# Side-chain replacements in a minibinder against an HxlR-type protein

The target is an HTH hxlR-type domain-containing protein from Mycobacteriales.

Target sequence: MSGSGEPGERAARAIALRVFAAVSTKWGLRVLEEIAGGRTRFRELHRAIDGISFRMLTLTLRELEHNGVLTRYDHHTANPRVDYALTEAGTQLLATVHGLCGWSRTHLDSLLTAPAHRPE

Starting binder sequence: SLIEELRRNYRIFRNPGSSLKEKRKALKEIKKMWKEAVRKIKKGEAKTEEEETIALLIAIAMLTIIDILKKGESGVDYDEFFNN

Structure prediction before any mutation:
């Protein structure tokens, strides 16, 4: 059992699913994209993302940080000065999601819609 | 099954012949499936390889839908999707 990879594979799948869940939300992918585009401050993100509340941005950032997709650097100044940056995993995830979206726009339909019936 | 349900609703969403009302209904069903899948993942209730595969397929569908809605390609409004 130990060292077989079976429990480790399940753990890795669970982590991947949690990460995809964090990104597959109203704001998750958009927040990552804005950070990748150079907006690293809470107020910059809030201004750039039309319609997001302070609460939703806070929750979204927390979820993404929890899953290892971004890091939070607190400067510990009298004015709140916190910077967000994508981790290496987050940068690669964003690139992967963009590629996956391109692939799935073309192919997911056929994989989901053609499986059991024969061509007519 | 959940895959058949995902397949049916995703096909409705992607079909140019579907009405806006049909697309909204299909998207609501996919969002419902995704919320349940996330709940199971967080509670450790997705225990089989099949359940994990289904959850992943739903996640991929959600990411694809988000991308399509953001680009304005479906006629369904991005904010409307998440508010319903």
């Amino acid at each position: 059992m130990s060292g077989s990879g079976e429990p480790g594979e399940r753990a890795a799948r669970a982590i991947a699913l949690r990460v995809f869940a964090a990104v597959s939300t109203k704001w998750g992918l958009r927040v990552l994209e804005e950070i990748a585009g150079g907006r690293t401050r809470f107020r910059e993100l809030h201004r750039a993302i039309d319609g997001i509340s302070f609460r939703m941005l806070t929750l979204t950032l927390r979820e993404l940080e929890h899953n290892g997709v971004l890091t939070r650097y607190d400067h510990h100044t009298a004015n709140p000065r916190v910077d967000y940056a994508l981790t290496e995993a987050g940068t690669q995830l964003l690139a992967t999601v963009h590629g996956l979206c391109g692939w799935s726009r073309t192919h997911l339909d056929s994989l989901l819609t053609a499986p059991a019936h024969r061509p007519e | 099954s959940l895959i058949e349900e995902l397949r049916r609703n995703y096909r409705i969403f992607r079909n140019p012949g579907s009405s806006l009302k049909e697309k909204r209904k299909a998207l609501k069903e996919i969002k419902k499936m995704w919320k349940e899948a996330v709940r199971k993942i967080k509670k450790g209730e997705a225990k089989t390889e099949e359940e994990e595969t289904i959850a992943l397929l739903i996640a991929i569908a959600m990411l694809t839908i988000i991308d399509i809605l953001k680009k304005g390609e479906s006629g369904v409004d991005y904010d409307e999707f998440f508010n319903n």

All structures and binding effects here come from computer modelling, not from measurement.

Trial 1. The starting binder, our first parent sequence, receives E73Y and Y78E. Loop residue E73 forms a salt bridge with target R105, while Y78 in helix 4 lies against target K26 and hydrogen-bonds to its backbone. The predicted outcome for target engagement is a loss. The variant cannot be placed reliably on the target, so its contacts are unknown, and either replacement could be responsible.

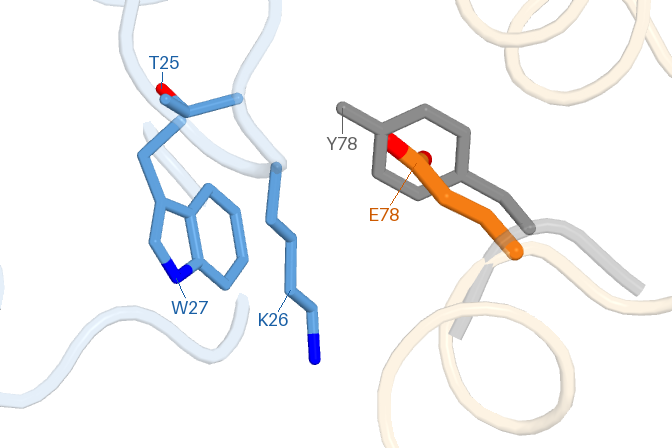
Y78E beside target T25, K26 and W27, with the old side chain gray, the new one orange and target residues blue. Here and below, any dashes link polar atoms that lie close in one sampled model; the text counts only contacts that most of the models share.

Trial 2. I3R changes a helix 1 residue that has no consistent target contact. It improves predicted binding and joins the parent sequence. R3 hydrogen-bonds to the backbone of target L111 and meets L112 and A114, while binder R7 gains polar contacts with target D109. The benefit may come from either arginine.

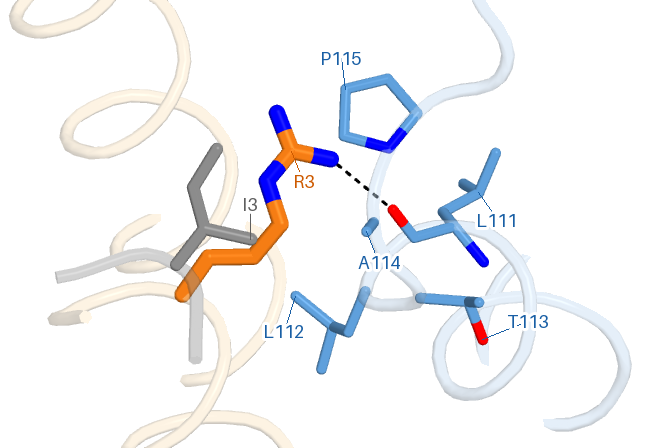
I3R beside target L111, L112 and A114.

Trial 3. R11K alters a helix 1 arginine that touches target D109 and pairs with its charge. Modelled binding resembles that of the parent sequence, which is retained. Lysine keeps the contact without the salt bridge, suggesting that this bridge contributes little.

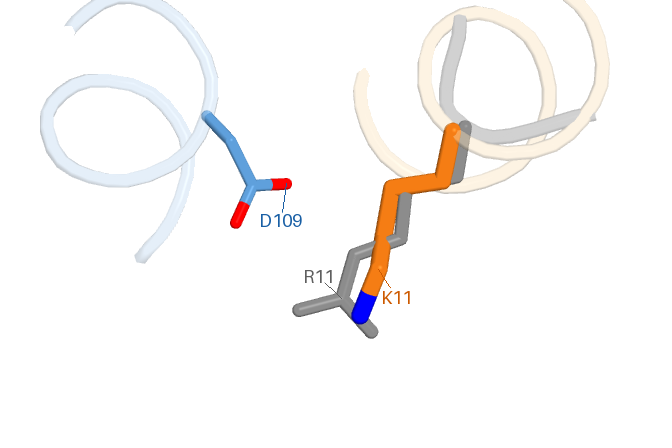
R11K beside target D109.

Trial 4. R11E reverses the charge facing target D109, and L63Y replaces a helix 3 leucine nestled among target F20, V23, S24 and V97. The computed result is a loss, and the pair is dropped. No dependable bound structure emerges. Repulsion from D109 and crowding by the tyrosine are both plausible causes.

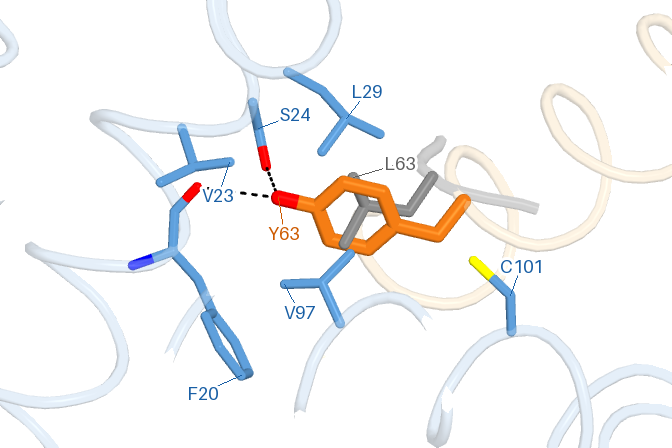
L63Y beside target F20, V23, S24 and V97.

Trial 5. Y10V replaces a helix 1 ring resting on target L108 and L112. It weakens predicted binding, so Y10 stays. Valine only grazes the two leucines and is probably too short to cover this hydrophobic patch.

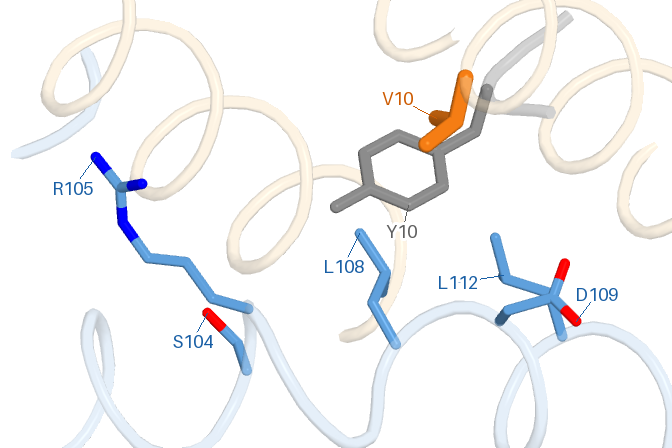
Y10V beside target L108 and L112.

Trial 6. Y10Q changes the same tyrosine, together with A59P in helix 3, where alanine just brushes target F20 and S24. Modelled binding trails that of the parent sequence, and neither is kept. Q10 reaches both target leucines and hydrogen-bonds to D109, and P59 meets target F20. These contacts may not repay the loss of an aromatic surface, or the strain proline puts on a helix.

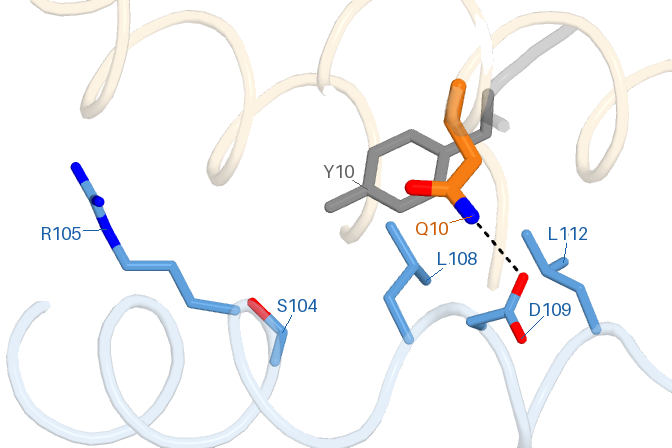
Y10Q beside target L108, D109 and L112.

Trial 7. R14D comes with D79I. R14 in helix 1 hydrogen-bonds to the backbone of target R105, despite their like charges, and D79 in helix 4 forms a salt bridge with target K26. The predicted effect on engagement is a loss, leaving the parent sequence unchanged. The variant's placement is too uncertain to read, though removing either polar contact could matter.

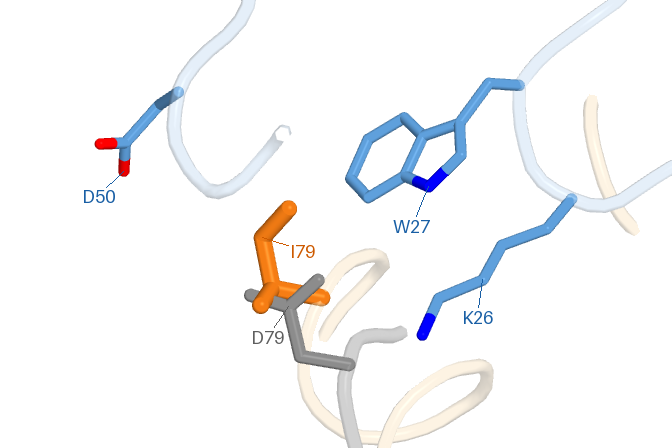
D79I beside target K26, W27 and D50.

Trial 8. R7I replaces a helix 1 arginine that lies across target L112 and T113, hydrogen-bonds to T113 and the D109 backbone, and pairs with D109's charge. It weakens computed binding and is set aside. Isoleucine preserves the packing but none of those polar links, which likely helped secure the helix.

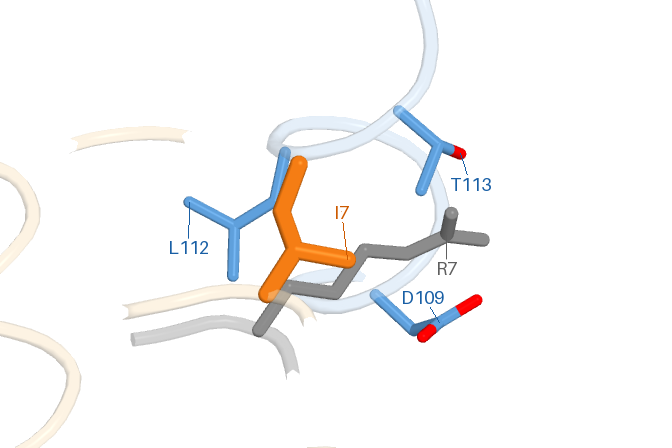
R7I beside target D109, L112 and T113.

Trial 9. A46L changes a loop residue without a stable target contact, and A59I changes the helix 3 alanine that skims target F20 and S24. Predicted binding far surpasses that of the parent sequence, and both are carried forward. I59 sits against target F20 and A21, whereas L46 scarcely reaches target L17. Binder I60 and M62 also gain contacts with target L108 and S24, respectively. Better hydrophobic filling at position 59 is a reasonable inference, but neither replacement is tested alone.

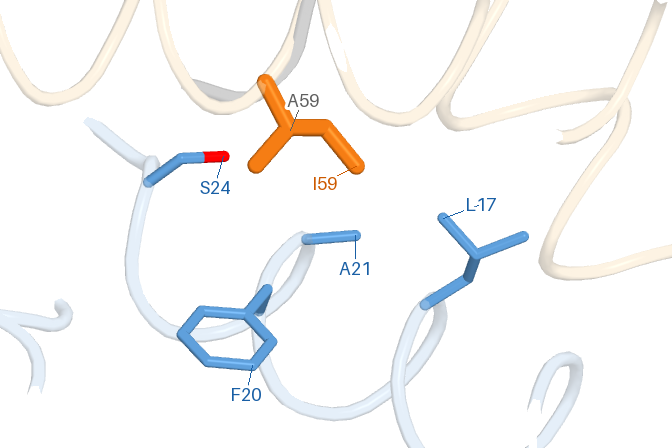
A59I beside target F20, A21 and S24.

Trial 10. L6F in helix 1 and I66L in helix 3 alter residues touching target L112 and S24, respectively. The expected outcome for engagement is a loss, so both are discarded. Each new side chain keeps its partner. Binder D79 loses its salt bridge to target K26, but packing is gained elsewhere, and the contacts offer no clear explanation.

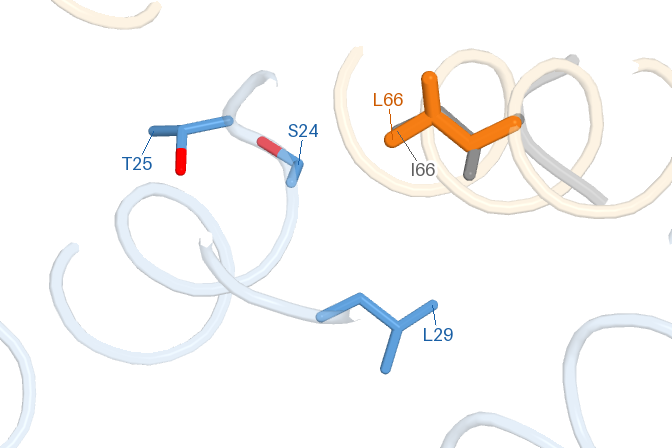
I66L beside target S24, T25 and L29.

Trial 11. R3L is paired with F82W. R3 touches target L112 and hydrogen-bonds to the backbone at L111 and A114, while F82 in helix 4 covers target T25 and K26. The pair improves predicted binding and enters the parent sequence. W82 keeps the same partners, L3 hardly contacts target L112, and binder E49 gains a salt bridge to target R13 as binder R7 and K70 lose theirs. Tryptophan's broader ring may outweigh the lost polar contacts, though its contribution is not isolated.

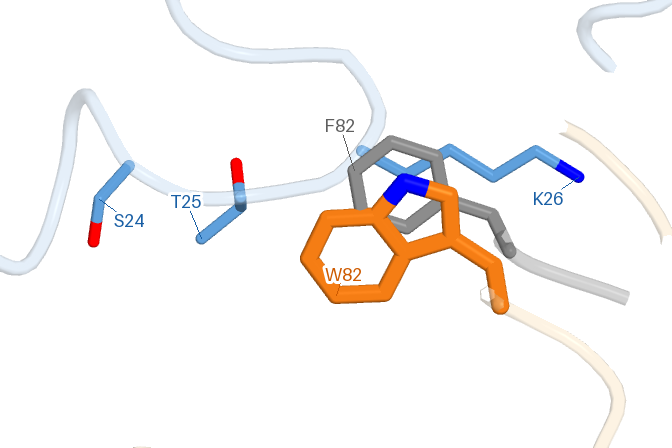
F82W beside target S24, T25 and K26.

Trial 12. I41Y replaces a helix 2 residue lying on target L17 and R18, and I66T replaces the isoleucine against target S24. Computed binding falls far behind that of the parent sequence, which stands. Y41 adds target A21, but T66 has no lasting contact, and binder I60 and L63 lose target L108 and V97. The bulky ring, the smaller polar threonine, or both may unsettle helix 3.

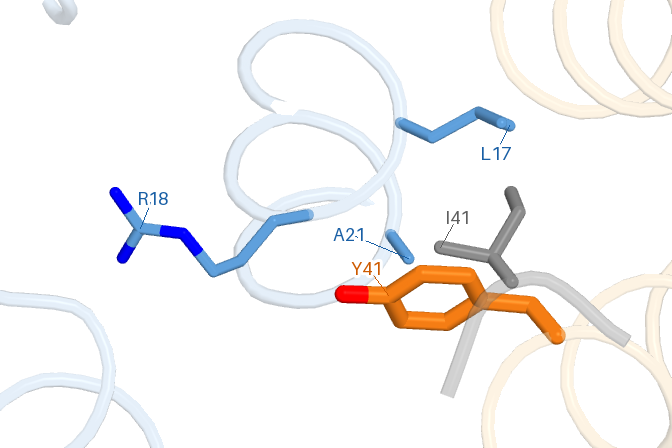
I41Y beside target L17, R18 and A21.

Trial 13. T48V alters a loop residue that lightly touches target R10. With it comes T64Y in helix 3, where threonine hydrogen-bonds to target S104 and leans on R105. The predicted outcome is a large loss, and neither is adopted. V48 makes no regular contact, and Y64 meets target S104, R105 and L108 without the hydrogen bond. Binder R14 also loses its bond to the target R105 backbone, so the ring may be displacing its neighbours.

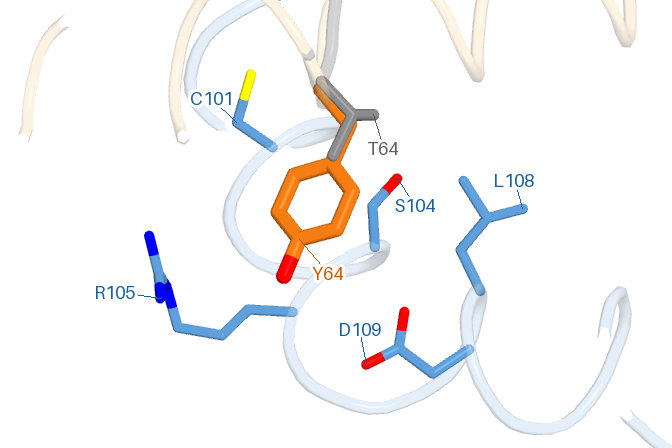
T64Y beside target S104, R105 and L108.

Trial 14. L3H changes the helix 1 leucine at the edge of target L112. It has essentially no effect on modelled binding, so L3 remains. Histidine rests against L112 and hydrogen-bonds to its backbone, while binder E49 loses its bridge to target R13. Extra contacts at position 3 apparently do not guarantee a gain.

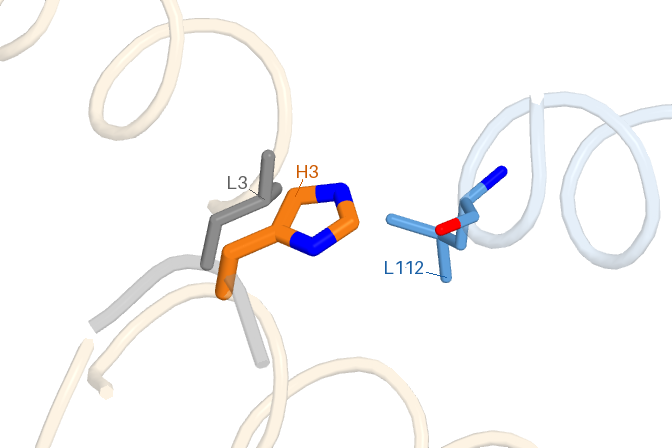
L3H beside target L112.

Trial 15. L63I changes the helix 3 leucine contacting target V23, S24 and V97, and W82Y changes the helix 4 ring over target T25 and K26. Predicted binding lags far behind that of the parent sequence, and both are dropped. I63 retains only S24, and Y82 merely grazes K26. Earlier branching at one site and a smaller ring at the other probably loosen the fit, although their shares cannot be separated.

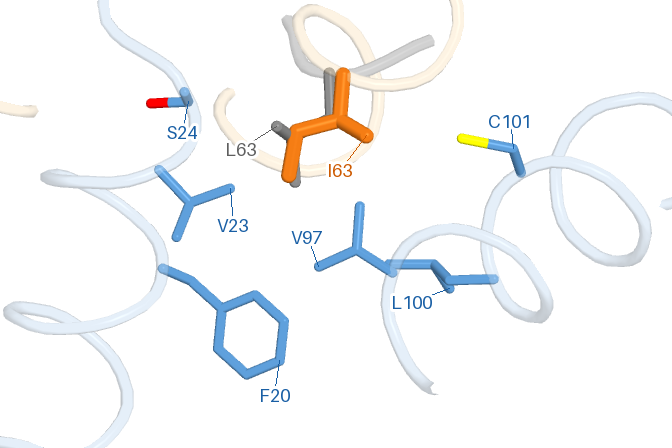
L63I beside target V23, S24 and V97.

Trial 16. T64W alone replaces the helix 3 threonine bonded to target S104. The computed outcome is a large loss, so T64 stays. Tryptophan touches target C101, S104, R105 and L108, yet the hydrogen bond disappears, as do the links from binder R14 and E73 to target R105. As with tyrosine, a large ring seems a poor substitute for a small, well-placed hydroxyl group.

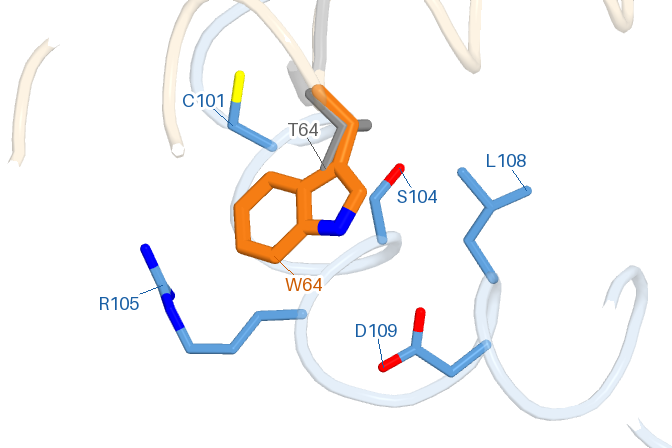
T64W beside target C101, S104, R105 and L108.

Trial 17. T48S in the loop and K70R in helix 3 replace residues in marginal contact with target R10 and R30, respectively. Together they improve predicted binding and are kept. S48 has no persistent partner, while R70 lies against target L29 and forms a salt bridge with E33. Arginine's longer reach plausibly helps, though a contribution from serine cannot be excluded.

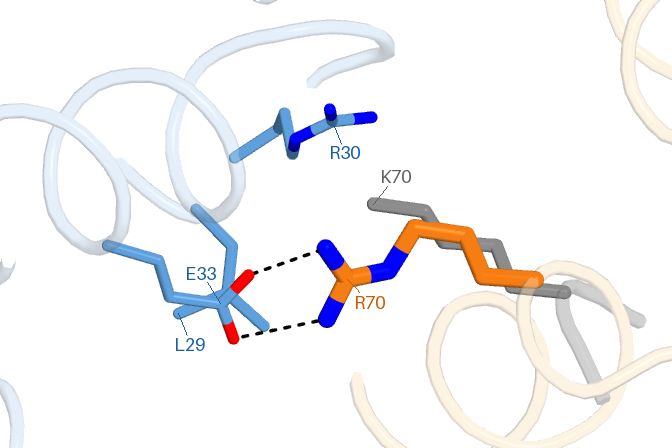
K70R beside target L29, R30 and E33.

The best design overall comes from trial 17. It differs from the start by I3L, A46L, T48S, A59I, K70R and F82W, and is predicted to bind far better.

Final binder sequence: SLLEELRRNYRIFRNPGSSLKEKRKALKEIKKMWKEAVRKIKKGELKSEEEETIALLIIIAMLTIIDILRKGESGVDYDEFWNN

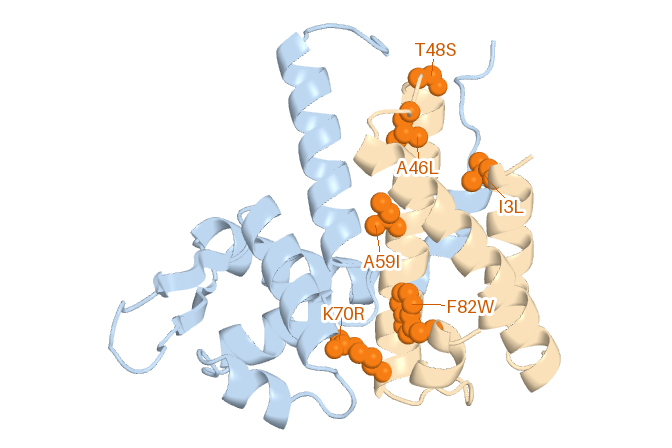
The final complex, with the target pale blue, the binder pale orange and side chains that differ from the start as orange spheres.

Against this target, the predictions favor a closely fitted aliphatic face on binder helix 3: I59 on target F20 and A21, I60 on L100 and L108, and L63 on V23 and V97, supported by isoleucines at binder positions 41 and 66. They favor large aromatics on the flanking helices, with Y10 over target L108 and L112 and W82 over target T25 and K26. The preferred polar residues are a small threonine at 64 for target S104, arginine at 70 for target E33, and arginine at 7 near target D109 and T113. Binder position 3 tolerates some variety, and position 11 accepts lysine.

The predictions disfavor bulky rings at binder position 64, valine at 10 and isoleucine at 7. On the weaker evidence of paired replacements, they also argue against proline at 59, reshaping L63, shrinking W82, and removing the polar links from binder R14, E73, Y78 and D79 to target R105 and K26.